# Reading nanobody replacements against a Gti1/Pac2 domain

The starting design is a nanobody (VHH) that finds no reliable resting place on its target, a Gti1/Pac2 family-domain-containing protein from Agaricomycetes. All structures and outcomes here come from computation, not measurement.

Target sequence: MPLSGTTADVQPFYGYVDTTEDALRLIEAARRGVLPRVTRRFNELERRSMIRSGAVFVFSVEESGIKRWTEGLTWSQSRISGNFLIYREVADRNILRSSHQVSDSSDGSQSGHPVESHITLKPNGLIKKASTITVKINGSDHHLISYFTQEDVHSGRLHRPTSRSDLMALKIPAELLQSANFRYPLKLDGQRIGISQL

Starting design: DVQLVESGGGLVQPGGSLRLSCAASESNISLYPNAWYRQGPGEQRELVAVIFPDGKILYADSVKGRFTISRDNAKNMVYLLMSNLRPEDTAVYYCNRLMGRPWGQGTQVTVSS

Computed backbone of the complex, before any changes:
């Protein structure tokens, strides 16, 4: 009797997504079944377990039913960096101080960043890096969300996809590159300033 | 290819103990969250415990205080020490790196009087 479920290993990637190529490689790996895709919303224990520094998720609305990715954490206003939106975890208690400071900054002479100027970032908090590119796979747009902390990246604990030989063996197909909606040219992506500028 | 192999299951009386083992084929276990899941008869697979690279541990409420996850990075082993076992703990137990596939064969734990 053949054993049901005998398939190639599908092991999640845990690490640091630095470049657009890193993201495309992970999306292609998920397309091929080398990496898992999210197929449903996480329950509470799963969220507490899976939303951590080094976590990376690939999903589509069609497969997962997730129209809006959320974790129940409080984030800064997004910042665009190349082909990514960057969010930083906010300390909850400082929201009350933000409302007080907003009244002080209502004069407008300091050119408003009303959200960011009145929040306090969590020390060594999570950074969420959401790909602005979507890749159409079998008629469905696929997205990538990744998480890290500055300390984990600077310490070298989180490695890039380049550290996995099975991922590096994948050739990114030309049609995948042609289907992506880049905000920033792929050839210039490696010239972005590093994590220390976040 | 990474392979995770479960062992240590068996038949045990209520209140008994077992230690499950998860052997990894690669020497990188400390770089990943390592988790135990279980699937009872006719049930969906559920997360039971996880140990993270930084050593933080989370348990499902149903096993908190009775189960202990641990790892030995030098041996590439993850363990689940199960104490005070109950009939509802009867399941096939699997180790995995959160969202990993395929699932291994698992190890059967049966708690019956």

Numbering runs sequentially along each chain, without an antibody scheme. Every replacement is in the binder, and each variant is built on and compared with the working design, the best so far.

## Variant 1: P33I + R101L

What do two branched hydrophobic residues do, one in CDR1 and one in CDR3?

Result: The variant underperforms in silico. It gives up a rigid proline and a positive charge, but neither design docks convincingly, so contacts cannot explain the decline.

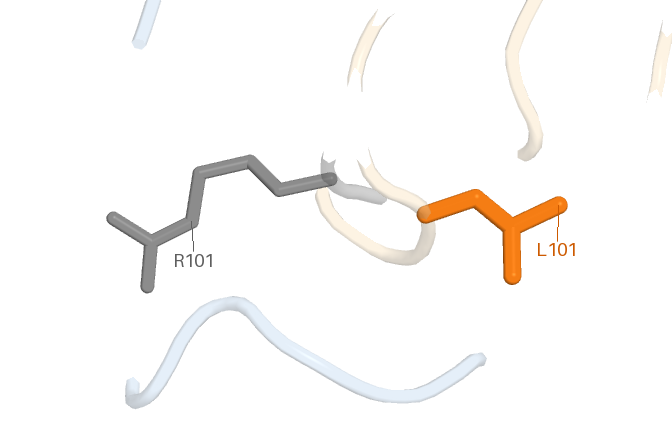
R101L, with the old binder overlaid on the new pose and no target residue near enough to draw; close-ups show old side chains gray, new ones orange and target residues blue. In every panel, a dashed line is a polar contact in that particular model; the discussion ignores those that don't recur across predictions.

## Variant 2: G100N

How does the design fare when a CDR3 glycine gains a small polar side chain?

Result: G100N is predicted to be deleterious. Asparagine allows less backbone freedom than glycine, though with the placement still uncertain, the cause is unknown.

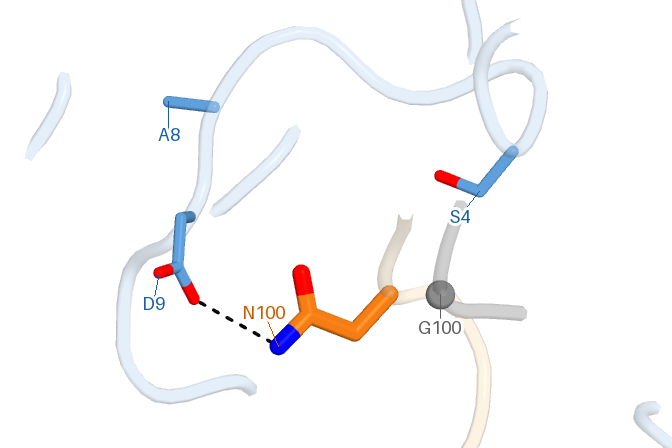
G100N near target S4, A8 and D9, with the old binder overlaid on the new pose.

## Variant 3: F52W + P53S + G100F

What follows from more aromatic bulk in CDR2 and CDR3, with serine replacing a CDR2 proline?

Result: Together these are predicted to diminish binding. Large rings offer more surface for packing, yet no dependable interface emerges.

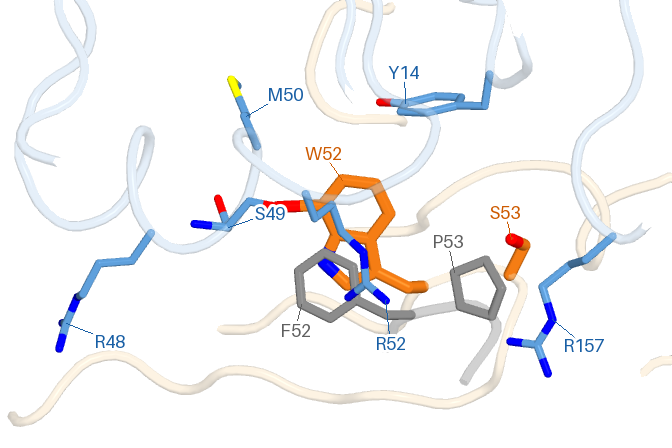
F52W and P53S, with target residues including S49, M50 and R52.

## Variant 4: L31G + P33S

How does CDR1 respond to smaller, more flexible residues?

Result: The pair is predicted to be damaging. A looser loop may be harder to hold in shape, but there is no trustworthy pose to check that against.

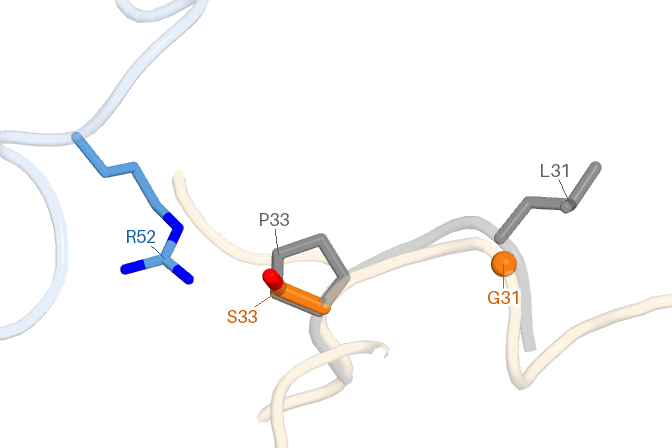
L31G and P33S near target R52, with the old binder overlaid on the new pose.

## Variant 5: P53Y + L58Y + R101F

What happens with two new tyrosines in CDR2 and a phenylalanine in CDR3?

Result: This combination underperforms in silico. The binder's position remains unresolved, and no single ring can be blamed.

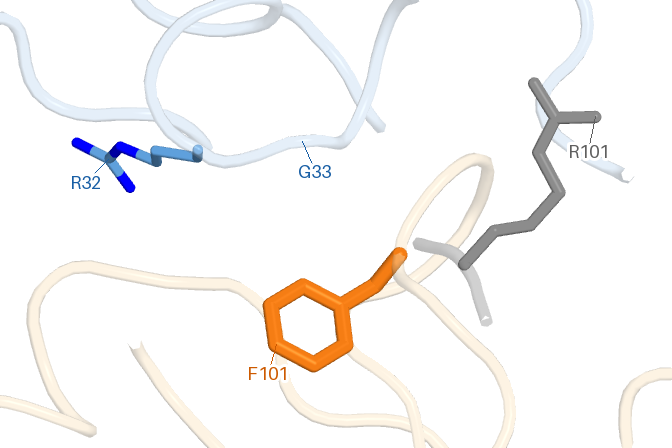
R101F near target R32 and G33, with the old binder overlaid on the new pose.

## Variant 6: F52M + L98F + P102F

What if CDR2 trades a ring for flexible methionine while CDR3 gains two rings?

Result: Binding is predicted to diminish. Rearranging the hydrophobic surface brings no settled pose, and the starting design remains the working design.

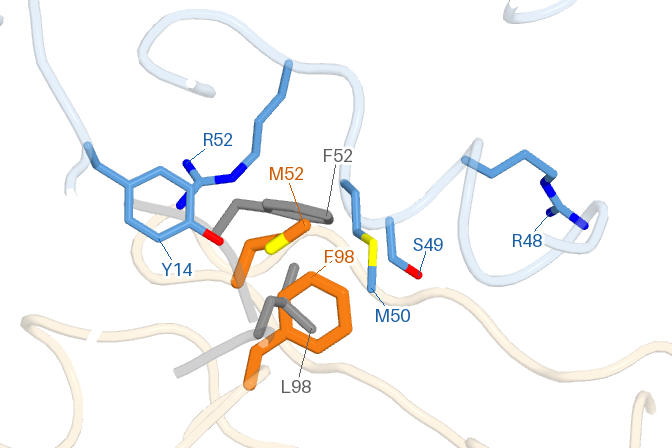
L98F and F52M, with target residues including Y14, S49 and M50.

## Variant 7: D54E

What comes of lengthening an acidic CDR2 side chain by one carbon?

Result: D54E is predicted to boost binding and is carried forward. A credible pose appears, with binder E54 forming a salt bridge to target R52. Since the charge is unchanged, the benefit probably comes from glutamate's longer reach toward the arginine.

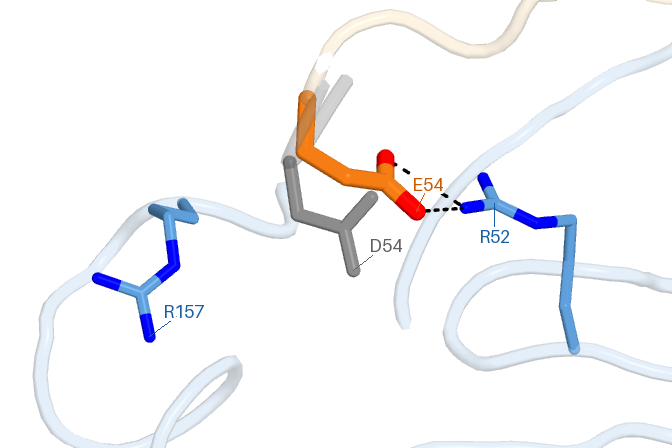
D54E with target R52 and R157.

## Variant 8: L58G + R97H

How does the new working design take glycine in CDR2 and histidine at the base of CDR3?

Result: The pair is predicted to be severely damaging. Binder L58 rests against target R48 and S49 beforehand, while binder R97 only grazes target Q11. Afterward, no pose is reliable. Lost leucine packing or the shorter, mostly neutral histidine could be responsible.

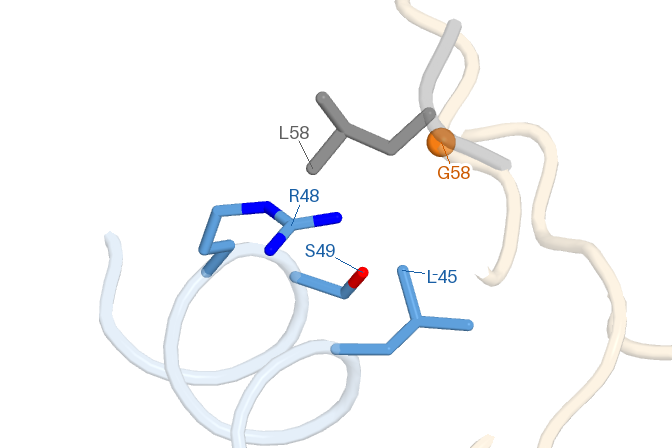
L58G with target L45, R48 and S49.

## Variant 9: P33K

What does lysine do in place of the CDR1 proline?

Result: P33K is predicted to diminish binding sharply. Binder P33 lies against target Y14, and with lysine the binder loses its defined placement. Proline both stiffens a loop and fits well against aromatic rings, and a flexible, charged chain plausibly does neither job here.

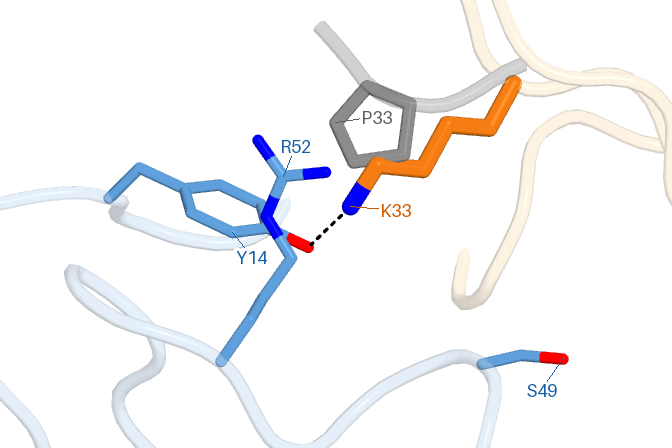
P33K with target Y14, S49 and R52.

## Variant 10: L31I + F52N

What follows when a CDR1 leucine becomes its isomer and a CDR2 ring becomes a small amide?

Result: The variant outperforms the working design in silico, and both replacements stay. Binder position 31 has no lasting target contact before or after. Binder F52 presses against target S49 and R52, whereas N52 only brushes them. Meanwhile, binder V50 gains packing on target S49, and binder P53 on target R52. Removing the ring may let its neighbors approach, although L31I could also contribute.

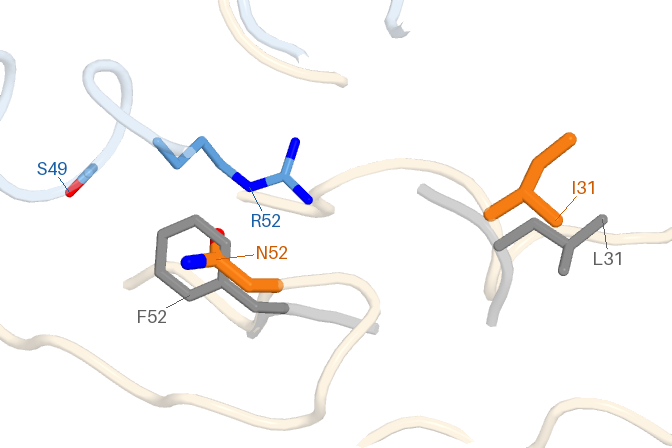
F52N and L31I with target S49 and R52.

## Variant 11: I29L + L58Y + G100N

How do a CDR1 isomer swap, a CDR2 tyrosine and a CDR3 asparagine work together?

Result: The trio is predicted to be advantageous and joins the working design. Binder Y58 keeps leucine's packing on target R48 and S49 and adds a hydrogen bond to the R48 backbone, as tyrosine's hydroxyl allows. Binder N52 gains a hydrogen bond to the target S49 backbone.

Binder position 29 still lacks stable contact, and N100 skims target P12 as well as the V10 and Q11 that glycine brushes. Binder M99 loses its packing on target M50 and F57. The new bonds may outweigh that loss, but no replacement earns sole credit. Both L58Y and G100N appear in earlier losing variants, so context seems to matter.

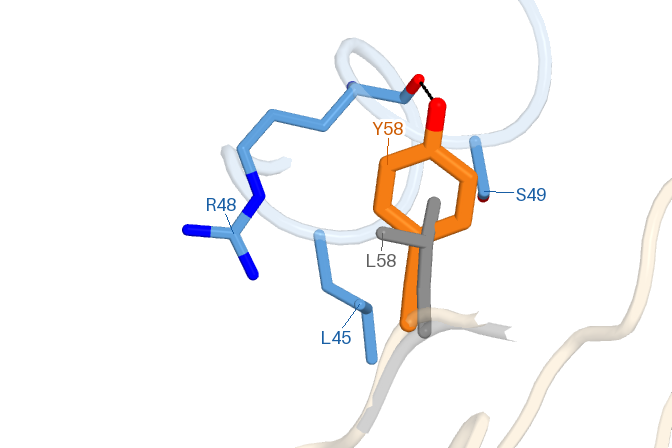
L58Y with target L45, R48 and S49.

## Variant 12: I31V + V50T + R101Y

What is the effect of valine in CDR1, threonine in CDR2 and tyrosine in CDR3?

Result: The variant underperforms by a wide margin in silico. Beforehand, binder I31 lightly touches target Y14, R52 and R157, and binder V50 sits against target S49. Binder R101 packs against target V10, their backbones hydrogen bonded. Afterward, the pose is uncertain. Adding polarity at V50 or removing the arginine might each disturb the fit.

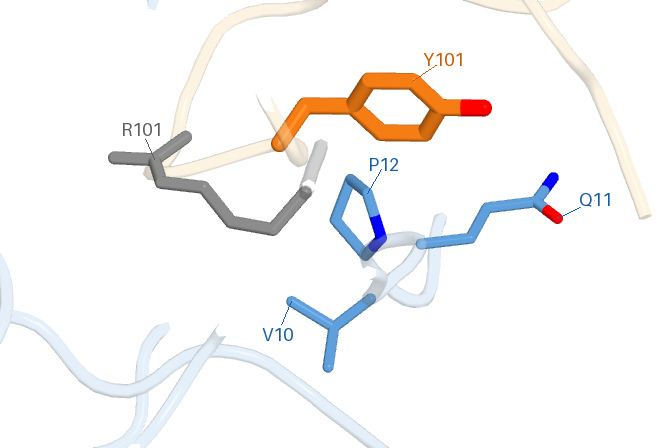
R101Y with target V10, Q11 and P12.

## Variant 13: P53W + R97Q + R101M

What if CDR2 gains a tryptophan while CDR3 loses two arginines?

Result: The set is predicted to be strongly deleterious, and the binder shifts. Where binder P53 meets only target R52, W53 spreads across target S49, M50, I51 and R52. Binder Q97 and M101 make no lasting contact, giving up backbone hydrogen bonds to target Y14 and V10.

Binder P33 moves from target Y14 to S49, binder Y37 bonds to target E46, and binder M99 reaches target M50. However, the binder's E54 salt bridge and N52 hydrogen bond vanish. The added packing apparently cannot repay the lost polar contacts.

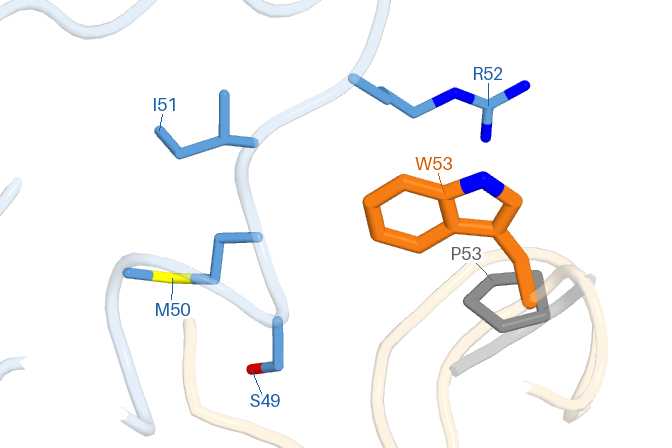
P53W with target S49, M50, I51 and R52, the old binder overlaid on the new pose.

## Variant 14: Y59R + R101H + P102L

How does the design handle arginine in CDR2 alongside histidine and leucine in CDR3?

Result: Binding is predicted to diminish greatly. Binder Y59 grazes target L45 and R48, and R59 only L45. Binder H101 abandons target V10 for A8, while L102 packs on target D9 as proline does.

The pose moves, bringing binder Y32, L98 and M99 against target Q11, S49 and M50, respectively. Binder N52 and R97 lose their hydrogen bonds, and M99 leaves target P36. These losses may explain the decline, and new positive charge near target R48 could add to it.

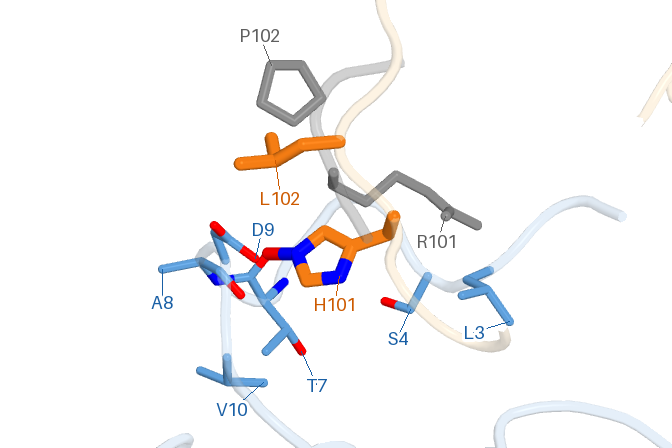
R101H and P102L near target A8, D9 and V10, with the old binder overlaid on the new pose.

## Variant 15: Y58G + P102T

What happens with glycine in CDR2 and threonine in place of the CDR3 proline?

Result: The pair is predicted to be roughly neutral and is not kept. Binder G58 gives up tyrosine's contacts with target R48 and S49, just brushing target L45. Binder T102 keeps the packing on target D9 and hydrogen bonds to it through both backbone and side chain. Proline lacks the amide hydrogen and hydroxyl for this.

As the pose shifts, binder Y32, P33 and R97 release target Y14. Binder I31 and Y32 settle on target P12, and P33 on target S49. Gains seem to offset losses, so a large residue at binder position 58 is not always required.

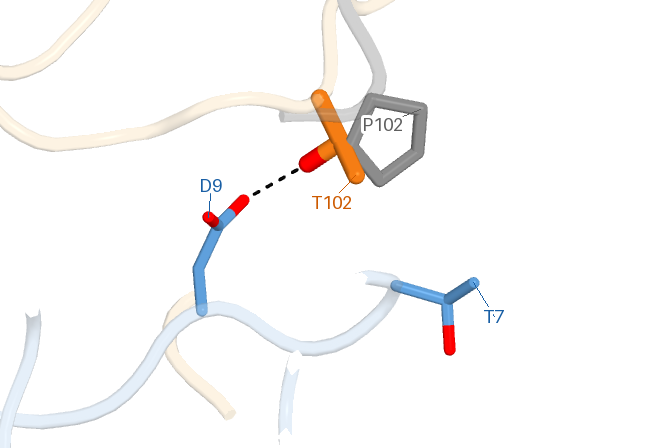
P102T with target T7 and D9, the old binder overlaid on the new pose.

## What the target wants

The best design is variant 11, carrying I29L + L31I + F52N + D54E + L58Y + G100N. It far outperforms the start in silico, though its modelled interface is only moderately certain.

Final design: DVQLVESGGGLVQPGGSLRLSCAASESNLSIYPNAWYRQGPGEQRELVAVINPEGKIYYADSVKGRFTISRDNAKNMVYLLMSNLRPEDTAVYYCNRLMNRPWGQGTQVTVSS

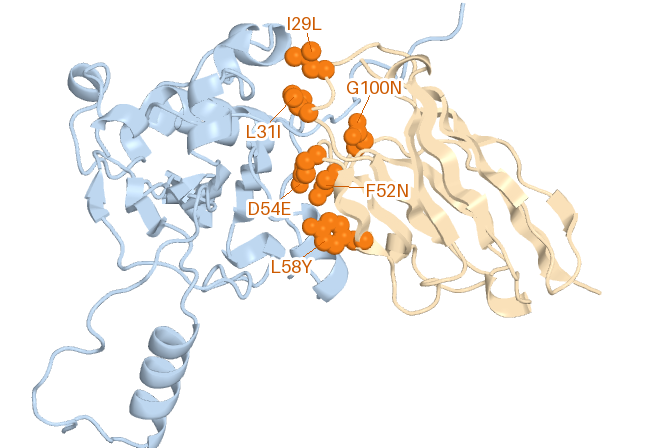
The whole final complex, target pale blue and binder pale orange, with side chains that differ from the start as orange spheres.

The predictions favor a CDR2 fitted to the target's R48 and S49, in a helix, and R52, in a loop. Glutamate at binder position 54, pairing with target R52, has the clearest support. Grouped replacements suggest a small amide at 52 and tyrosine at 58 for bonding to the target backbone, with compact V50 and P53 packing alongside.

Elsewhere, the modelled interface uses binder Y32 and P33 against target Y14, and hydrophobic binder L47, L98 and M99 against target L45, M50 and V38, respectively. Binder R97 and R101 bond through their backbones to target Y14 and V10, and binder P102 rests on target D9.

The predictions argue against lysine at binder position 33 and against extra bulk at the expense of polar contacts. Every variant replacing binder R97 or R101 underperforms, though neither is changed alone. Like charges remain close where binder D1 approaches target D9 and binder K64 approaches target R48, and relieving them is untested.